Designing a nanobody against a DUF4377 domain-containing protein

Target, a DUF4377 domain-containing protein from Flavobacteriaceae: MKLHFILSIFALVFSCNDNSDIPAEEIELRVNSYTVECYGEMEGKCLLVQEGDKIGTEDWEFFYYEDSIEGFDYEPGYMYDLIVRKITVKDPPQDGSSFRYELIRVTSKESV

Starting nanobody (VHH): EVQLVESGGGLVQAGGSLRLSCVASGITVENRIFAWYRQPPGNERDWVATIKKERIYYADSVKGRFTVSRDNAKNTLYLQMNSLEPEDTATYYCWDINRNIWGQGTLVTVSS

Here is the predicted structure of the unmutated complex.
Amino acid sequence: MKLHFILSIFALVFSCNDNSDIPAEEIELRVNSYTVECYGEMEGKCLLVQEGDKIGTEDWEFFYYEDSIEGFDYEPGYMYDLIVRKITVKDPPQDGSSFRYELIRVTSKESV
Amino acid sequence: EVQLVESGGGLVQAGGSLRLSCVASGITVENRIFAWYRQPPGNERDWVATIKKERIYYADSVKGRFTVSRDNAKNTLYLQMNSLEPEDTATYYCWDINRNIWGQGTLVTVSS
Repeated sequence: MKLHFILSIFALVFSCNDNSDIPAEEIELRVNSYTVECYGEMEGKCLLVQEGDKIGTEDWEFFYYEDSIEGFDYEPGYMYDLIVRKITVKDPPQDGSSFRYELIRVTSKESV
Repeated sequence: EVQLVESGGGLVQAGGSLRLSCVASGITVENRIFAWYRQPPGNERDWVATIKKERIYYADSVKGRFTVSRDNAKNTLYLQMNSLEPEDTATYYCWDINRNIWGQGTLVTVSS
């Protein structure tokens, strides 16, 4: 249930939900217990991540392993649930993400 | 039970071509994340390619020579390998990333 997303749902026309500013929001992420190669480099590994309503589905997004979630110490072999701050990057670097993520806390770390 | 079965491996001369198949049962291949890996004799597994929905990522060593495709009607993933080199000799595996399931592998031997 995405209660905080009331800002944009139910056909209420809210200009205040516009992300043109650099707002931060707290969201849930799920991080898979294994990584995948996502580029043609020896060290090009990605985390598999589910955000919000994707959690519990079979859809996974690729997050670049080394820079994906600030403050998060990923350990292969564990499925993680996290609370993170999602921050919109106003002028992202070329090839950079429009978002960056900061760990607030780990809510689950289950051995797989 | 979910299974992946690779086939199409064999002996081929350098410069030749092979097409590998990965037939899935118990799941559909549509909209799932799959990868091809290979294990050269006496070495660790190397990433070859990943397919996520309509995006395909290739290792630099195979770009332009190998092509991944998905046939939803046959529930099959393909790896078309062209311009084969002796360094491509390996057992090739497909991997269902969503369920962390590997196939049994198919051996490709490229002779000079």

The site centers on the target's strand residues V36 to Y39, L48 and F62, flanked by loops that carry Y34 and the stretch from E58 to W60. It mixes hydrophobic side chains, acidic groups and accessible backbone. The binder meets it with all three CDRs and part of its framework. Numbering runs sequentially along each chain and follows no antibody scheme.

All structures and rankings here are computed, and none has been checked by experiment. Each step alters the template, the best design so far, and is compared with it.

Step 1 changes I to L at position 33, in CDR1, and the design ranks much higher. The isoleucine lies against the target's F62, while the leucine touches both F62 and W60. The two side chains are the same size, but leucine branches farther from the backbone, which probably lets it fit against both aromatic rings. L33 enters the template.

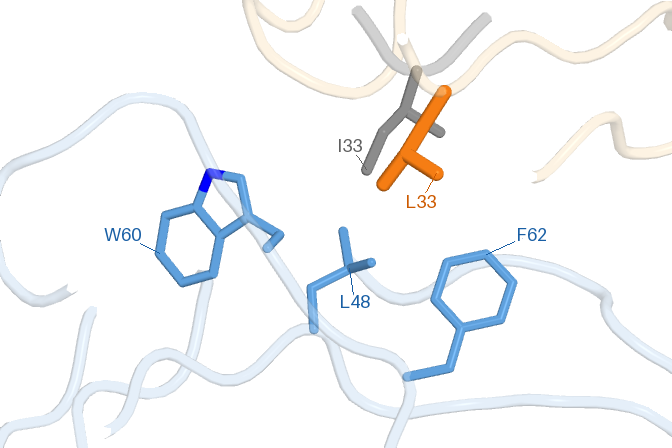
I to L at position 33 beside target L48, W60 and F62, with the old side chain gray, the new one orange and the target's residues blue. These views use one predicted model apiece and draw its polar contacts as dashes; the discussion ignores those that don't recur across predictions.

Step 2 tries T to S at position 50, in CDR2. It ranks far lower. The threonine hydrogen-bonds to the backbone of target E37 and rests against target V36 and F62. Serine keeps the hydroxyl but lacks the methyl, so this template may depend on that small piece of packing. The variant has no reliable predicted pose in which to check the idea, and T50 stays.

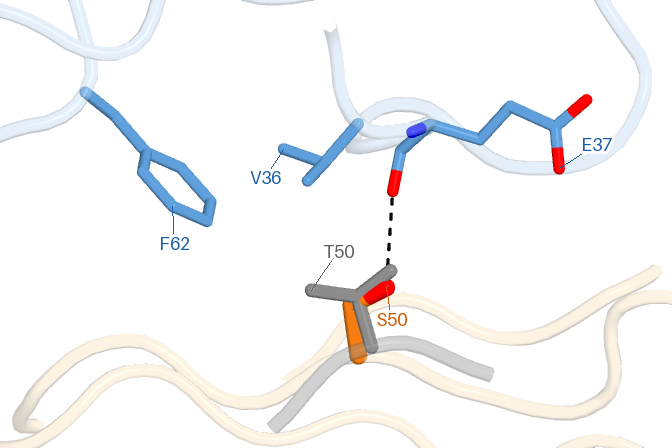
T to S at position 50, with target V36, E37 and F62.

Step 3, R to N at position 99 in CDR3, ranks lower. The arginine lies along target E58 and forms a salt bridge with it. The shorter, neutral asparagine leaves E58 and only grazes target Y34. Losing contact with the acidic loop is a likely cost, though reach and charge go together here and cannot be told apart. The template keeps R99.

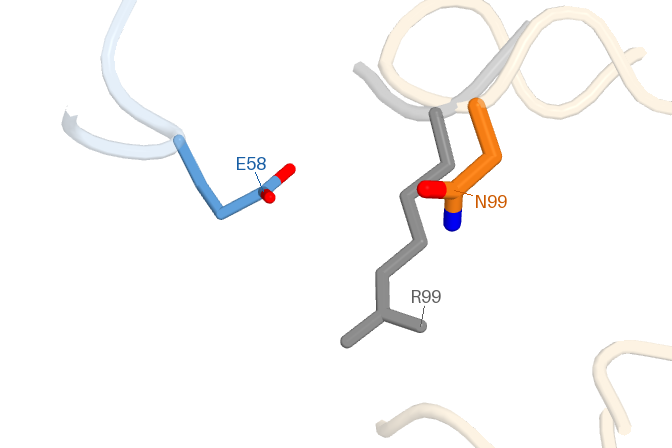
R to N at position 99, with target E58.

Step 4 combines I to V at position 97 with R to V at position 99, and the ranking falls steeply. In the template, I97 of CDR3 hydrogen-bonds through its backbone to target Y34 and sets its side chain against target V36 and L48. Valine offers less hydrophobic bulk at 97 and no charge for target E58 at 99. The model cannot place this variant with confidence, and neither change can be blamed alone. Both are dropped.

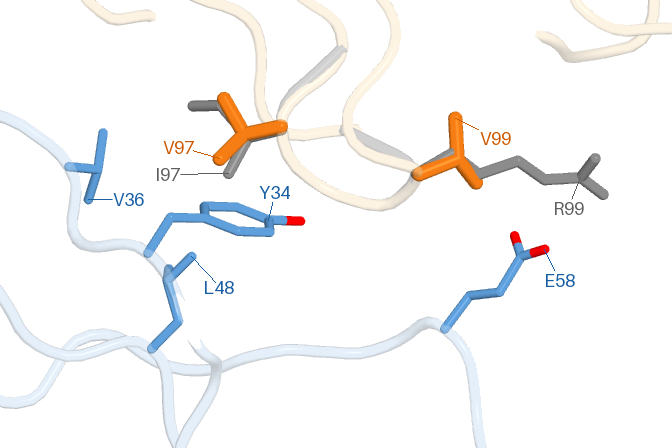
I to V at position 97 and R to V at position 99, overlaid on the template's pose, with target Y34, V36, L48 and E58.

Step 5 makes the change Y to D at position 57, in CDR2, and ranks higher. Aspartate touches the same target residues as tyrosine, C38 and Y39. The differences appear elsewhere: the binder's framework Y37 now packs against and hydrogen-bonds to target E37, while binder K52 gives up its salt bridge to target E61. Removing the bulky ring may let the framework settle closer to the strand. D57 is carried forward.

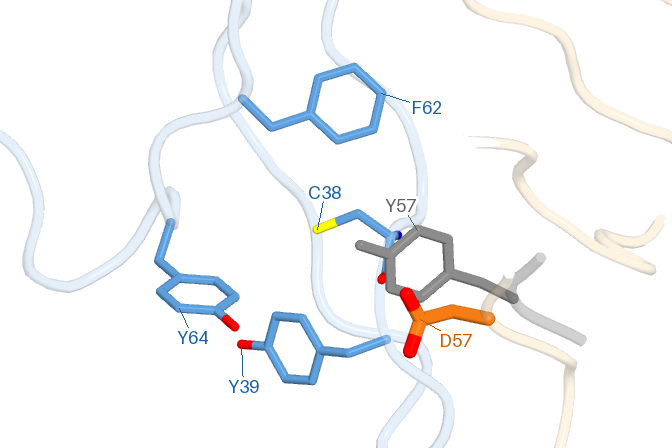
Y to D at position 57, with target C38, Y39, F62 and Y64.

In step 6, I to V at position 97 on its own ranks lower. Valine retains the backbone hydrogen bond to target Y34 and the contact with V36, but no longer reaches L48. Binder L33 also leaves target W60, and binder D57 leaves target C38. Binder K52 regains its salt bridge and binder R55 bonds to the backbone of target Y39, yet these gains do not appear to make up for the thinner packing. I97 remains.

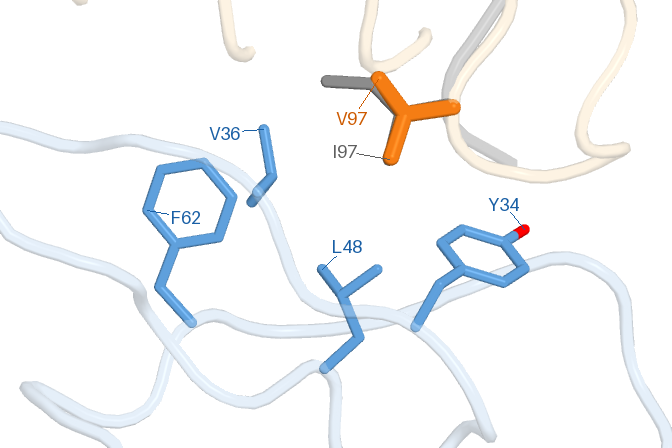
I to V at position 97, with target Y34, V36, L48 and F62.

Step 7 pairs K to L at position 52, in CDR2, with I to V at position 97. This design ranks much lower. The template's lysine lies against target F62, a neighbor that might seem to suit leucine, but no dependable pose emerges. The drop exceeds that of V97 alone on the same template, suggesting that leucine adds a cost. The template is unchanged.

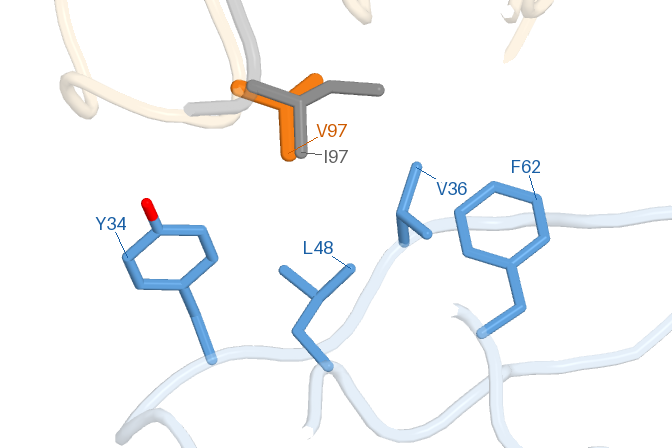
I to V at position 97, with target Y34, V36, L48 and F62.

Step 8 brings K to N at position 52 together with R to K at position 99, and the result ranks higher. Asparagine still touches target F62, and lysine preserves both the packing and the salt bridge at target E58. Binder R55 gains a hydrogen bond to the backbone of target Y39, while binder D57 loses touch with target C38. A smaller residue at 52 might help CDR2 settle, but the credit cannot be divided between the changes. N52 and K99 both join the template.

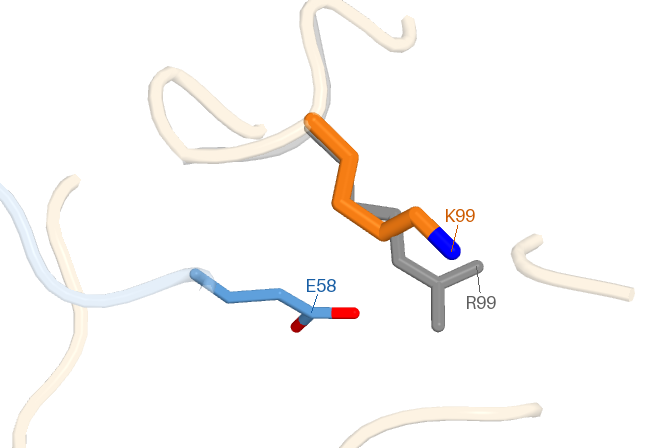
R to K at position 99, with target E58.

Step 9 takes T to S at position 50 and I to V at position 97, and ranks far below the template. Both backbone-directed hydrogen bonds survive, but S50 loses target F62 and V97 loses target V36. The pose shifts, breaking the salt bridge from binder R32 to target E58 and the packing of binder Y37 and W47 on target E37 and E43, respectively. Trimming both side chains may leave too little hydrophobic contact to hold the orientation. Neither change is kept.

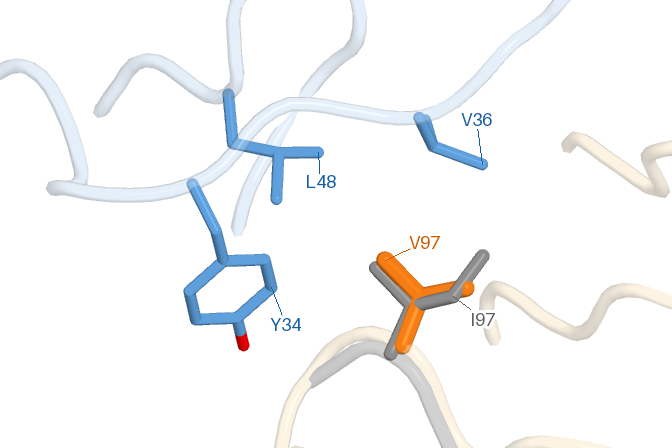
I to V at position 97, with target Y34, V36 and L48.

With N to L at position 52 and I to V at position 97, step 10 ranks much lower. As with the same pair of residues in step 7, the predicted placement is too uncertain to read contacts from. The changes disturb the residues facing target F62 and target V36 and L48 at once, and having K99 in place of arginine does not rescue them. The template stands.

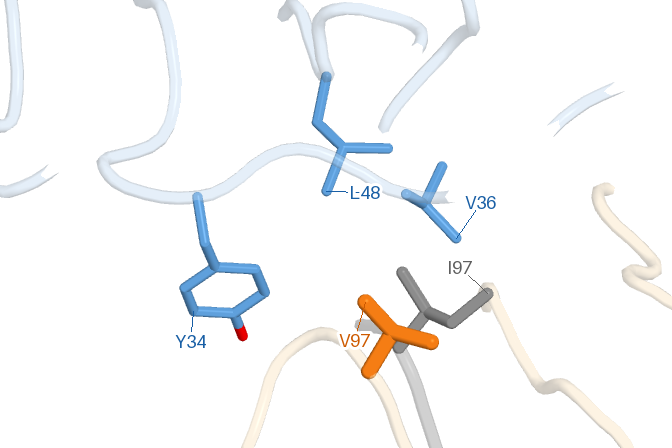
I to V at position 97, with target Y34, V36 and L48.

Step 11 joins N to L at position 52 with R to K at position 55, both in CDR2. The pair ranks lower. The arginine hydrogen-bonds to the backbone of target Y39, and both bonds to and packs against target Y64. Lysine, without the broad guanidinium group, keeps only the bond to Y64. L52 still touches target F62, but binder L33 and T50 lose that ring, and binder W95 loses target V36. New contacts, including a salt bridge from binder K53 to target E61, do not seem to compensate. Either change could be responsible, and both are set aside.

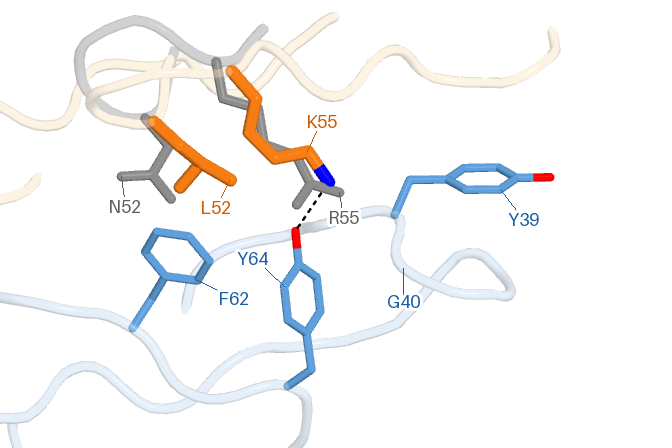
R to K at position 55 and N to L at position 52, with target Y39, G40, F62 and Y64.

Step 12 tests N to H at position 52, which ranks lower. Histidine touches target F62 as asparagine does, and the binder adds contacts from T50 to target V36, K53 to target E61 and D57 to target C38. These contacts do not explain the decline. The larger ring may simply fit less comfortably, and N52 stays.

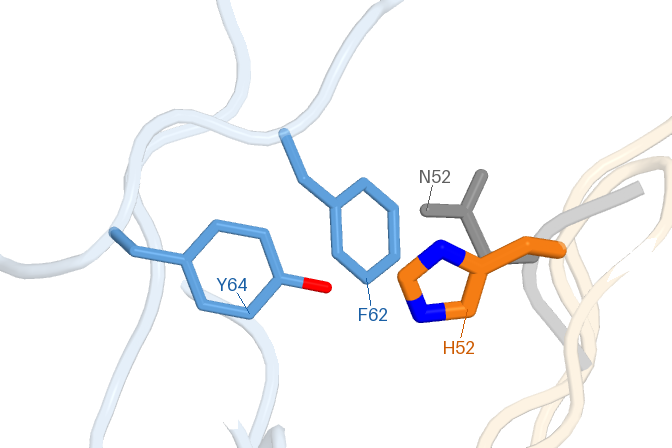
N to H at position 52, with target F62 and Y64.

Step 13 changes T to S at position 50 and K to V at position 99, and ranks about level with the template. This time serine holds both the backbone bond to target E37 and the contact with F62. Valine touches target E58 without a salt bridge. Binder Y37 gains a bond to the backbone of target E37, and binder I97 reaches target F62, which may offset what is removed. Neither the methyl at 50 nor the charge at 99 is therefore indispensable in every setting. With no gain, the template keeps T50 and K99.

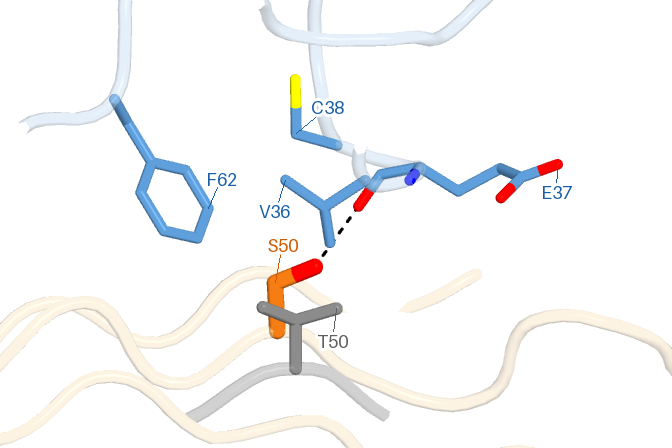
T to S at position 50, with target V36, E37, C38 and F62.

Step 14 introduces R to H at position 32, in CDR1, and N to F at position 52. The design ranks far lower. The template's R32 forms a salt bridge with target E58, which a shorter, mostly neutral histidine would struggle to replace, and phenylalanine may crowd the space beside target F62. Both ideas remain guesses, since the changes come together and give no trustworthy pose. They are discarded.

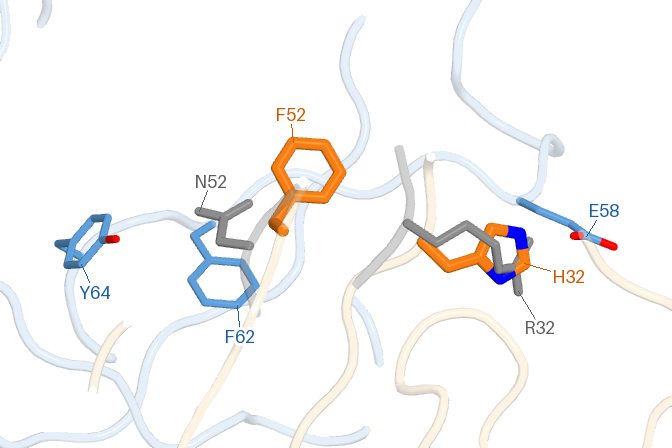
N to F at position 52 and R to H at position 32, overlaid on the template's pose, with target E58, F62 and Y64.

Step 15 applies I to V at position 97 alone to the present template, and it ranks much lower. The backbone bond to target Y34 persists, but the side chain loses both V36 and L48. Farther away, binder L33 leaves target W60, binder N52 leaves target F62, and binder D60 loses its backbone bond to target E43. Isoleucine's extra carbon appears to help seat the wider interface. This change alone could account for the drops in steps 9 and 10, and I97 is retained.

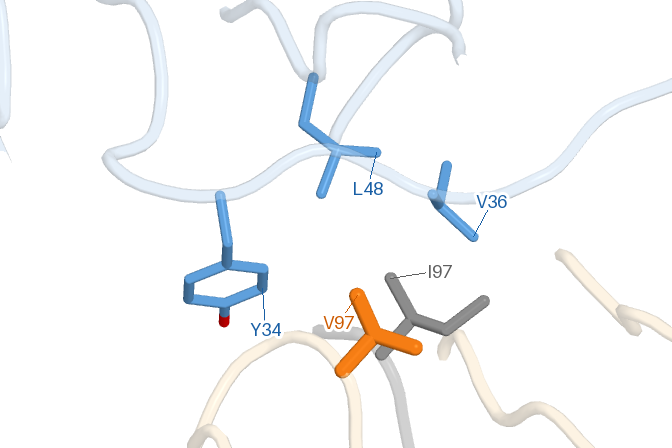
I to V at position 97, with target Y34, V36 and L48.

Step 16 isolates N to L at position 52, and it too ranks lower. Leucine keeps the contact with target F62, and the same additional contacts appear as with histidine. However, binder T50 comes off target F62 and binder W95 off target V36, suggesting that leucine disturbs its neighbors' packing. The decline resembles that of step 11, so K55 need not have caused that one. N52 is kept.

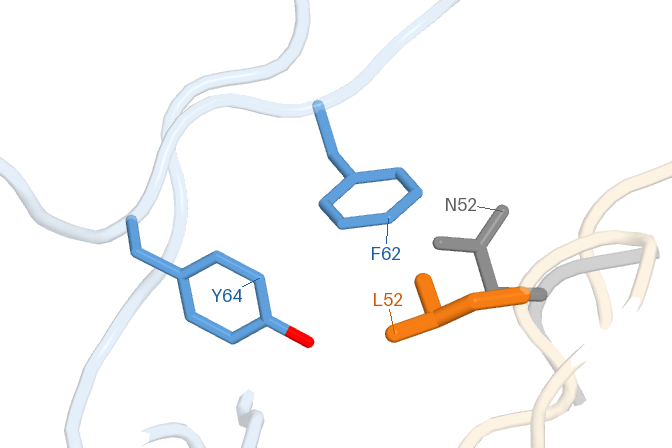
N to L at position 52, with target F62 and Y64.

The best design overall is the template from step 8, carrying L33, N52, D57 and K99. It ranks far higher than the start, and its interface is predicted with confidence.

Final sequence: EVQLVESGGGLVQAGGSLRLSCVASGITVENRLFAWYRQPPGNERDWVATINKERIDYADSVKGRFTVSRDNAKNTLYLQMNSLEPEDTATYYCWDINKNIWGQGTLVTVSS

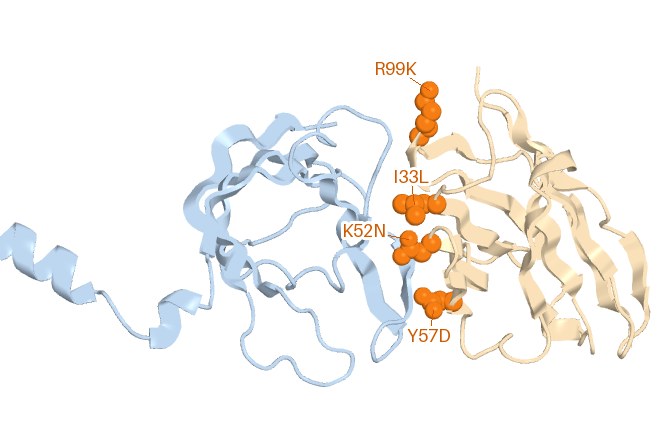
The whole final complex, with the target pale blue, the binder pale orange and the side chains that differ from the start as orange spheres.

For this target, the predictions favor closely fitted hydrophobic side chains at the center of the site: leucine at binder position 33 against target W60 and F62, and isoleucine at 97 against target V36 and L48. Binder W95 and the framework's Y37 and W47 cover the neighboring strand, though they are never varied. Threonine is the safer residue at 50, bonding to the backbone of target E37 while touching F62. Position 52 does best with a small polar asparagine, adopted together with K99, and aspartate is preferred to tyrosine at 57.

At the edges, the favored design has R32 and K99 paired with target E58, and R55 reaching target Y39 and Y64. The individual value of the two arginines is untested, and the charge at 99 can be spared in at least one combination. The predictions argue against valine at 97, leucine or a ring at 52, and asparagine at 99. They also caution against trading central packing for an outlying salt bridge, since the variants that gain one to target E61 all rank lower.